# Antibody Fv variants against a sigma-70 subunit

The target is RNA polymerase subunit sigma-70 from a Solirubrobacterales bacterium.

Target sequence: MRSTRRVRIVGHGGNLRIRASGDWESEPLEGLREACRIATALDKLTRESVGRARDAGHSWTQIGQALGVTKQAAWQRYSDED

Starting Fv, with heavy and light chains each numbered sequentially: VH: EVQLVESGGGLVQPKGSLKLSCAASGFTGSSERANWVRQAPGKGLEWVARITSKLNGYVTYYADSVKDRFTISRDDSQSMLYLQMNNLKTEDTAMYYCVRDRFVYWGQGTSVTVSS VL: DIQMTQSPASLSASVGETVTITCRASGNIDDDLAWFQQKQGKSPQLLVYNADNLLDGVPSRFSGSGSGTQYSLKINSLQPEDFGSYYCQHMLRSPRTFGGGTKLEIK

Backbone model:
């Protein structure tokens, strides 16, 4: 039996905490909903961080390196926040 | 279909004021950075102002030539971008373009003439 | 602030020729450079972003290159629809300044 996991994203003094709970095997739709909430929250954090990096004068090349993608991929995914 | 439509241009005397508007439609995203770019008759392009998305705090940036005279703002609930222009000078005479989404989308422009 | 110096200011060429337009930045812009085309009486259109990435739908005869402070737009095999004005713009930080433009005219 797998342990129950619930996943939450909580901001605290500039720190990010992720708490996971849920019974993924017995409650797979609940697990999917929580995974989607995490992905959405992380995407929002990433988009906000990209915008701040652009405001600080970092290039798409530098942002791509930080994200592990090409400058083209970074631009295509995040440049609407620029 | 994405559309940007500027309005509010016209003839104004030096030291006067004018407020430009840009109505956006057809965008599926909620928060986007927006710009004003201008072009004096027969001249090149000049970036004027930028405002960041709600997510990034609506931070504003201005070209030195317009700083403290122009104010960029937006109303996301109505999909509007604005440029309040105060203390206008003859060198502000230009076509003003609303520009969004990675400079991919440009409006057709609204003309501002500052003349005595 | 980073200033963009674009050359030449004007250029005459015939259909079928290959032309190159250059931009120099007053400081490193690390490929954060865009190229725009503006046909007379129309709004500008983005061609190239990140110095060398072609926007979808732009003909492959356009190509961007360069790094650091020096960048170029090359147009191979000019077509009648390519005549107009071209501008570079750095996108690294505010102010995101434009080059002075290049008017490409039919010879």
């Amino acid at each position: 039996m797998r342990s129950t996991r619930r996943v939450r994203i909580v901001g605290h003094g500039g720190n990010l905490r992720i708490r996971a709970s849920g019974d993924w095997e017995s409650e797979p739709l609940e697990g999917l909903r929580e995974a989607c909430r995490i992905a959405t929250a992380l995407d929002k954090l990433t988009r906000e961080s990209v915008g701040r990096a652009r405001d600080a004068g970092h290039s798409w090349t530098q942002i791509g390196q930080a994200l592990g993608v090409t400058k083209q991929a970074a631009w295509q995914r995040y440049s609407d926040e620029d | 279909e994405v559309q940007l439509v500027e309005s509010g241009g016209g003839l104004v005397q030096p030291k006067g004021s004018l407020k430009l508007s840009c109505a956006a439609s057809g965008f599926t995203g909620s928060s986007e950075r927006a710009n004003w770019v201008r072009q004096a008759p027969g001249k090149g392009l000049e970036w004027v102002a930028r405002i960041t998305s709600k997510l990034n705090g609506y931070v504003t940036y201005y070209a030195d030539s317009v700083k403290d005279r122009f104010t960029i703002s937006r109303d996301d609930s109505q999909s509007m971008l604005y440029l309040q222009m105060n203390n206008l000078k003859t060198e502000d005479t230009a076509m003003y373009y609303c520009v969004r989404d990675r400079f991919v989308y440009w409006g057709q422009g609204t003309s501002v003439t500052v003349s005595s | 602030d980073i200033q963009m110096t674009q050359s030449p200011a004007s250029l005459s060429a015939s259909v079928g020729e290959t032309v190159t337009i250059t931009c120099r930045a007053s400081g490193n812009i690390d490929d954060d450079l865009a190229w725009f085309q503006q046909k007379q009486g129309k709004s500008p259109q983005l061609l190239v972003y990140n110095a060398d990435n072609l926007l979808d739908g732009v003909p492959s005869r356009f190509s961007g290159s360069g790094s650091g402070t020096q960048y170029s737009l090359k147009i191979n095999s000019l077509q009648p629809e390519d005549f107009g004005s071209y501008y570079c713009q750095h996108m690294l930080r505010s102010p995101r300044t434009f080059g002075g433009g290049t008017k490409l005219e039919i010879k």

All structures and binding outcomes here are computed predictions, not measurements.

## Variant 1: heavy E32H + heavy R102L

With heavy E32H + R102L, predicted binding is improved over the starting design. In CDR-H1, H32 rests against target D80, which the glutamate only grazed. In CDR-H3, L102 keeps the arginine's contacts with target W75 and S79 and adds W60 and D82. Removing a negative charge near the target's acidic end may help, as may placing leucine against tryptophans, but their effects cannot be separated. This variant becomes the incumbent.

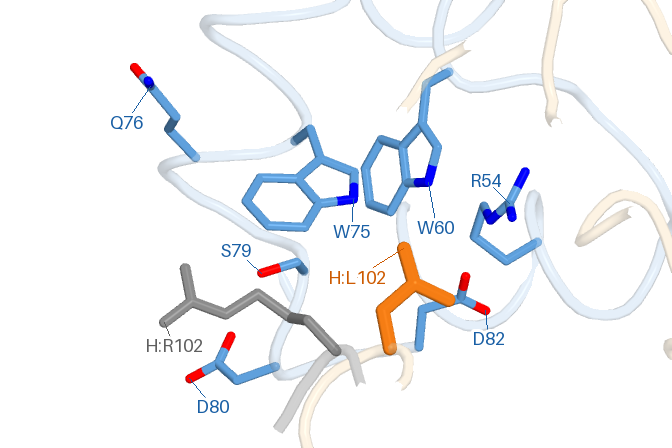
Heavy R102L near target W60, W75, S79 and D82, with the old side chain gray, the new one orange and target residues blue. The close-ups each come from a single predicted structure, whose polar contacts are dashed; a bond that most other predictions lack is treated as absent in the text.

## Variant 2: heavy D101F + light Y49N

Heavy D101F + light Y49N greatly reduces predicted binding. F101 adds target S79 to the aspartate's contact with D80. At light framework position 49, tyrosine hydrogen-bonded to target Q72 and Q76 while lying against W75; the shorter asparagine keeps only the W75 contact. The lost bonds are a plausible cause, though phenylalanine may also suit its polar surroundings poorly.

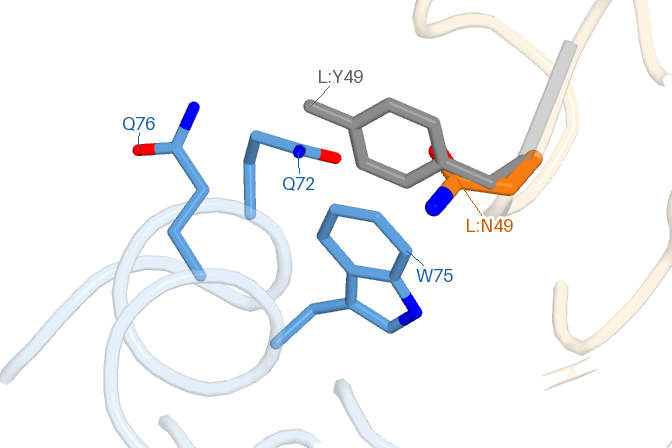
Light Y49N beside target Q72, W75 and Q76.

## Variant 3: heavy N56R

Predicted binding is sharply reduced by heavy N56R alone. This CDR-H2 asparagine hydrogen-bonded to the backbone of target E48 and sat against G51. The variant has no reliable docked structure, so the arginine's contacts are unknown. A long side chain may be hard to accommodate so near the helix in this loop's present arrangement.

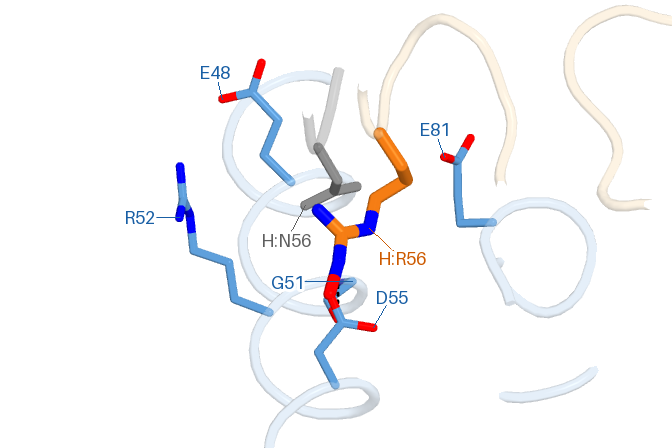
Heavy N56R near target E48, G51, R52 and D55.

## Variant 4: heavy R33H + light N50M

Heavy R33H + light N50M leaves predicted binding greatly reduced, and the complex cannot be modelled with confidence. Heavy R33 formed a salt bridge with target D55 and hydrogen bonds to the G51 and E81 backbones. Light N50, in CDR-L2, lay against target W60 and bonded to the K71 backbone. Histidine lacks arginine's reach and dependable charge, and methionine lacks the amide, so either could be responsible.

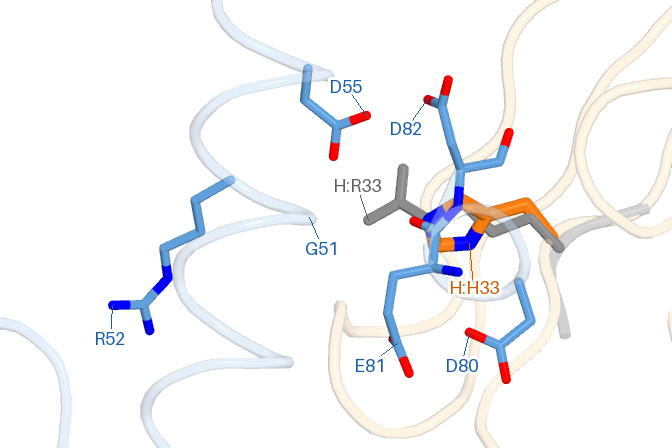
Heavy R33H overlaid on the incumbent's pose, near target G51, D55, E81 and D82.

## Variant 5: heavy S31M + light D30N

For heavy S31M + light D30N, predicted binding is much reduced, again without a dependable pose. Heavy S31 hydrogen-bonded to target E81, and light D30, in CDR-L1, to target S59. Methionine cannot replace the hydroxyl, while asparagine keeps aspartate's shape but drops its charge. These contacts alone do not explain so large a loss.

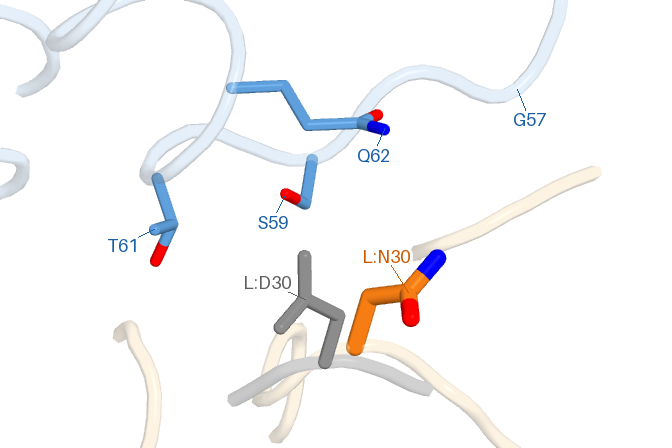
Light D30N overlaid on the incumbent's pose, near target G57, S59, T61 and Q62.

## Variant 6: heavy R50S + light Y49N

Combining heavy R50S + light Y49N reduces predicted binding. The CDR-H2 arginine made a salt bridge with target D55, whereas serine makes no lasting target contact. Light N49 again touches target W75 without bonding to Q72 or Q76. Both mutations shorten a side chain that reached polar partners, and either may contribute.

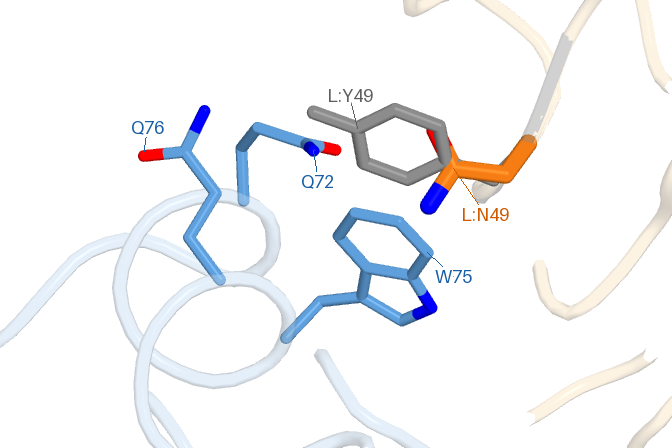
Light Y49N with target Q72, W75 and Q76.

## Variant 7: heavy R33F + light D30N

Predicted binding is strongly reduced with heavy R33F + light D30N, and the binder's placement becomes uncertain. Phenylalanine can supply neither the salt bridge to target D55 nor arginine's side-chain hydrogen bonds. That is a likely cost, but light D30N also alters the partner of target S59.

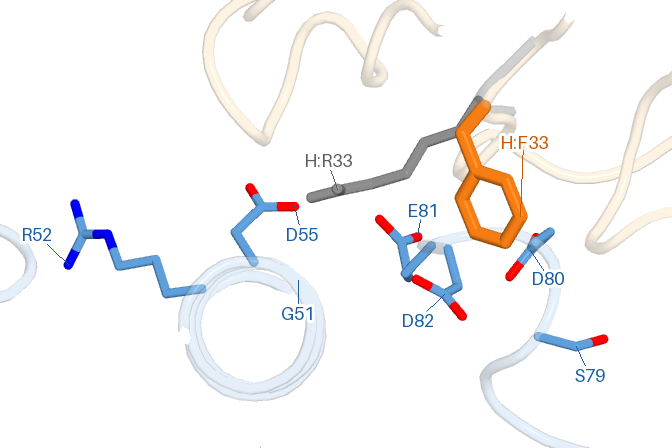
Heavy R33F overlaid on the incumbent's pose, near target G51, D55, E81 and D82.

## Variant 8: light D32L + light L92N

Light D32L + L92N greatly reduces predicted binding and yields no trustworthy pose. D32 in CDR-L1 formed a salt bridge with target R54, and L92 in CDR-L3 covered the target loop at G57 and S59. The pair removes a matched charge and makes a nonpolar contact polar, which probably disrupts the fit around this loop.

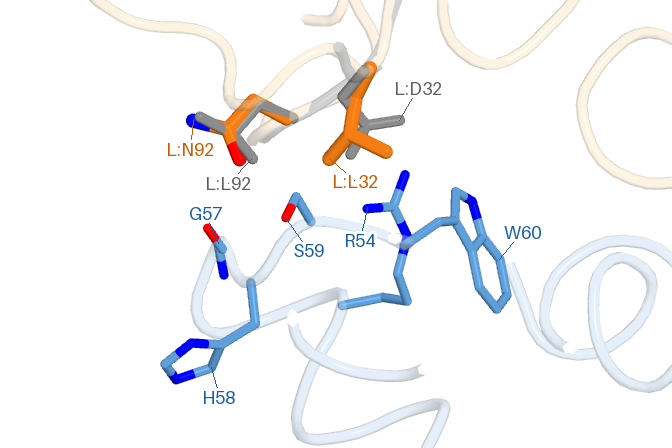
Light L92N + D32L overlaid on the incumbent's pose, near target R54, G57 and S59.

## Variant 9: heavy D101S + heavy L102N

Heavy D101S + L102N improves predicted binding. D101 sat against target D80, a like charge, while serine only brushes S79 and D80. N102 gives up leucine's contacts with target W60 and W75, keeps S79 and D82, and gains a backbone-to-backbone hydrogen bond with D82. Relief of repulsion and the new bond may both contribute. This is the new incumbent.

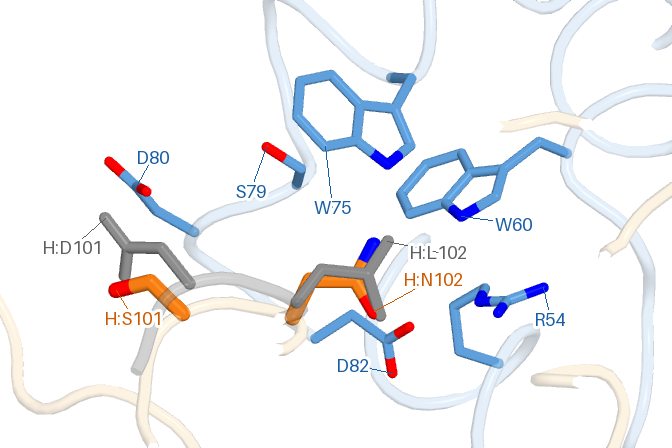
Heavy L102N + D101S near target W60, W75, S79, D80 and D82.

## Variant 10: heavy H32R + heavy N102R

With heavy H32R + N102R, predicted binding is reduced. Both arginines form salt bridges with target D80, and R102 also hydrogen-bonds to S79. Meanwhile, heavy R33 loses its close fit against target E81, and heavy N56 leaves G51. The new contacts do not explain the decline, though crowding positive charges around one aspartate may unsettle the neighbors.

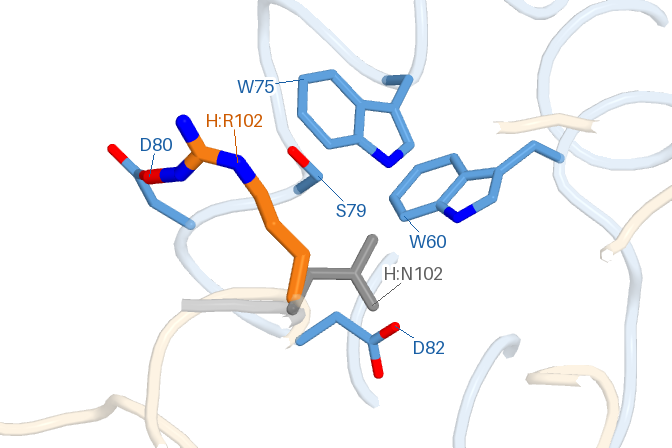
Heavy N102R near target W75, S79, D80 and D82.

## Variant 11: light D31E + light R96Y

Predicted binding is essentially unchanged by light D31E + R96Y. E31 preserves the salt bridge with target K71. In CDR-L3, R96 paired with target D82 but lay near the like-charged R54; tyrosine has no persistent target contact. Heavy R50 also loses its bridge to target D55. Lost attraction and relieved repulsion may roughly cancel. The incumbent stays.

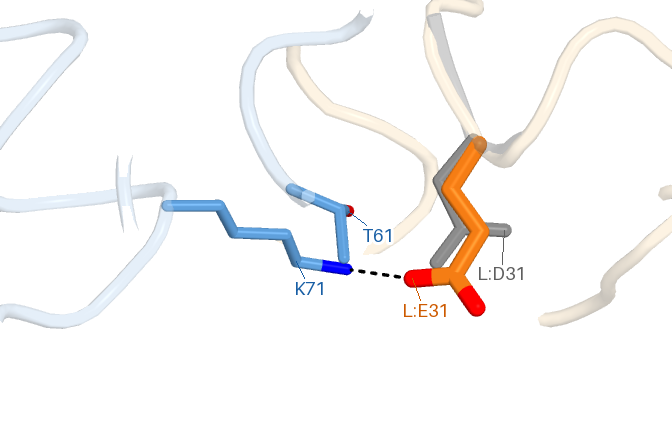
Light D31E beside target T61 and K71.

## Variant 12: heavy L55S

Heavy L55S improves predicted binding on its own. The CDR-H2 leucine leaned on target E48, which serine hardly reaches. Elsewhere, heavy T52 meets target D55, heavy S101 settles against D80 and heavy N102 hydrogen-bonds to W60, although a few other contacts loosen. A small polar residue may suit this charged helix surface better and let the heavy loops reseat. The mutation joins the incumbent.

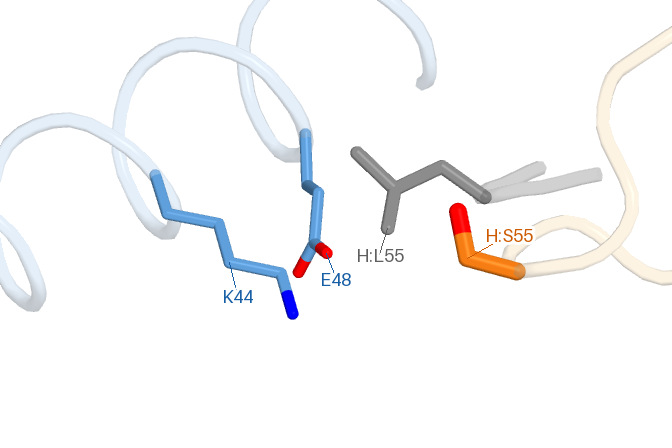
Heavy L55S near target K44 and E48.

## Variant 13: heavy S31N + heavy N56R

Heavy S31N + N56R leaves predicted binding about the same and is not kept. N31, like serine, merely skims target E81. R56 lies against target R52 and forms a salt bridge with D55, while heavy R50 loses its own bridge to D55, suggesting an exchange of partners. The contrast with variant 3 may reflect context: heavy S55 is now adjacent, and N56 had already lost its backbone bond to target E48.

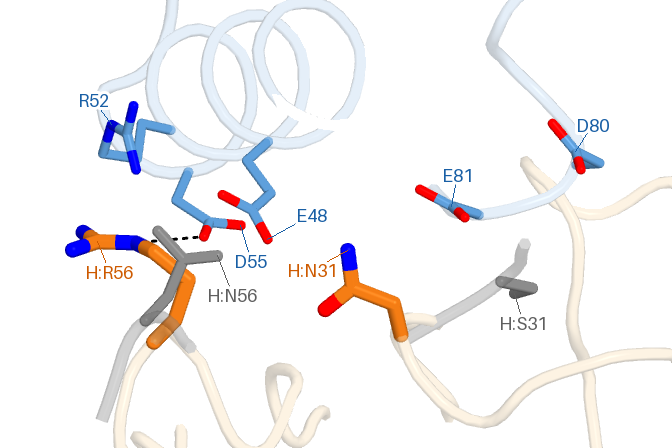
Heavy N56R + S31N near target E48, R52, D55 and E81.

## Variant 14: heavy S101N

After heavy S101N, predicted binding is effectively unchanged. Asparagine still touches target D80 but lacks the hydrogen bond that serine makes in the incumbent, and heavy N102 loses contact with target W60. Neither interaction appears essential. Serine is retained.

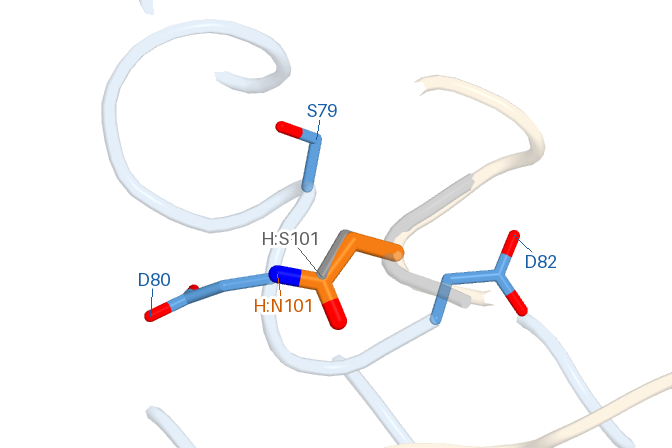
Heavy S101N beside target S79, D80 and D82.

## Variant 15: heavy S31N + light N50Q

Predicted binding is reduced for heavy S31N + light N50Q. N31 makes only glancing contacts. Q50 keeps asparagine's interactions and extends to target W75 and the Q72 backbone, but heavy N102 loses its hydrogen bonds to W60 and W75. The longer amide may disturb this shared tryptophan site, although its effect is not isolated.

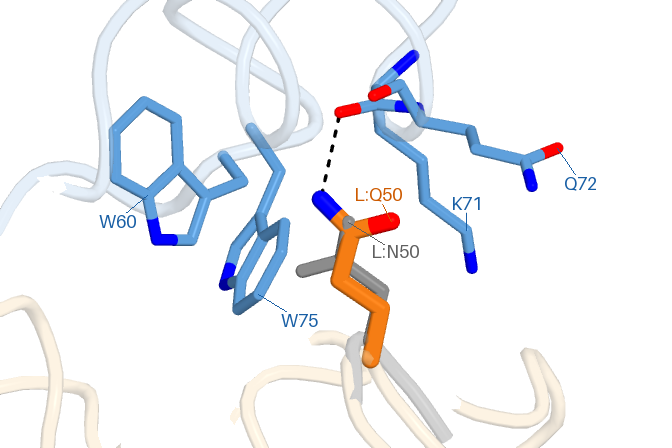
Light N50Q among target W60, K71, Q72 and W75.

## Variant 16: heavy R33E + light Y49N

Heavy R33E + light Y49N reduces predicted binding severely. Glutamate holds none of R33's contacts with target G51, D55, E81 and D82, and is probably repelled by this acidic patch. Light N49 once more lacks the bonds to target Q72 and Q76, so both chains lose polar anchors.

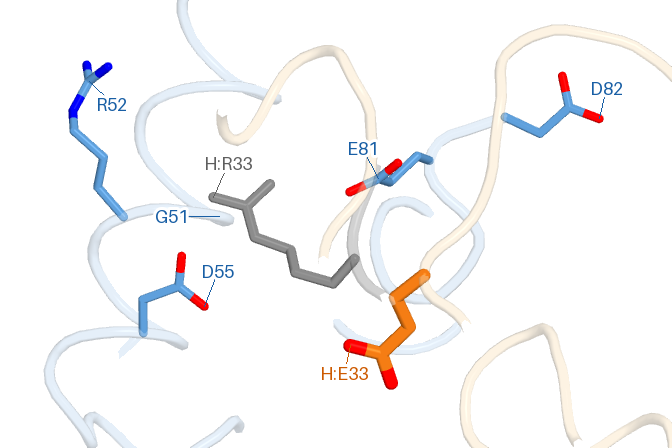
Heavy R33E near target G51, D55, E81 and D82.

## Variant 17: light L55F

Light L55F leaves predicted binding practically unchanged. In CDR-L2, leucine and phenylalanine both rest against target W75, so the aromatic ring seems to add little to an existing hydrophobic contact. Leucine stays.

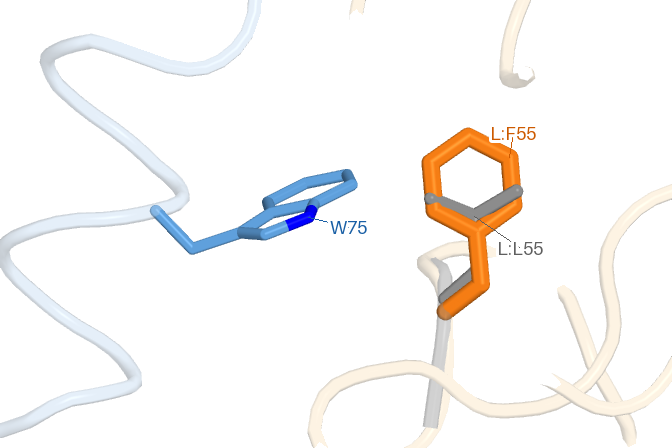
Light L55F beside target W75.

## Final design

The best design is variant 12, carrying heavy E32H + L55S + D101S + R102N and the original light chain. Its predicted binding is greatly improved over the start, with moderate confidence in the modelled interface.

Final sequence: VH: EVQLVESGGGLVQPKGSLKLSCAASGFTGSSHRANWVRQAPGKGLEWVARITSKSNGYVTYYADSVKDRFTISRDDSQSMLYLQMNNLKTEDTAMYYCVRSNFVYWGQGTSVTVSS VL: DIQMTQSPASLSASVGETVTITCRASGNIDDDLAWFQQKQGKSPQLLVYNADNLLDGVPSRFSGSGSGTQYSLKINSLQPEDFGSYYCQHMLRSPRTFGGGTKLEIK

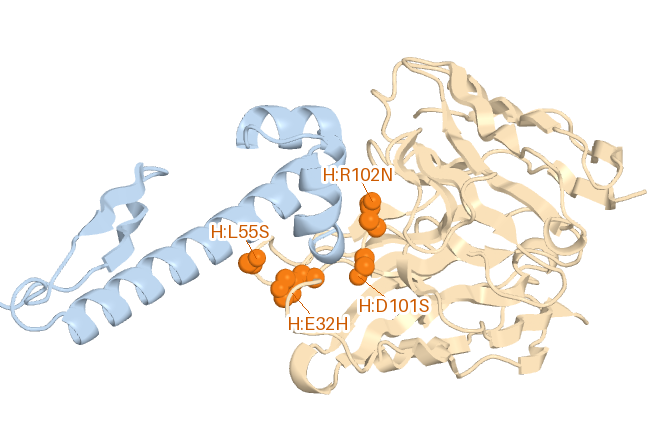
The final complex, with the target pale blue, the binder pale orange and side chains that differ from the start as orange spheres.

## What this target wants

The predictions favor positive charge at heavy R33 and R50, facing target D55 and D82, and acidic residues at light 31 and 32, facing target K71 and R54. Around target W60 and W75, they favor heavy N102 and light N50, the hydrophobic light L46 and L55, and light Y49, which also bonds to target Q72 and Q76. Light D30 and L92 hold the loop around target S59. Most of these preferences rest on paired mutations or modelled contacts alone.

Small, neutral polar residues are favored at heavy 55, near target E48, and heavy 101, near target D80. Histidine at heavy 32 accompanies an improvement but is never tested alone.

The predictions argue against replacing heavy R33, shortening light Y49, neutralizing light D30 or D32, or crowding target D80 with arginines. Arginine at heavy 56 is neutral at best, and extra contacts offer no expected gain when they displace existing ones.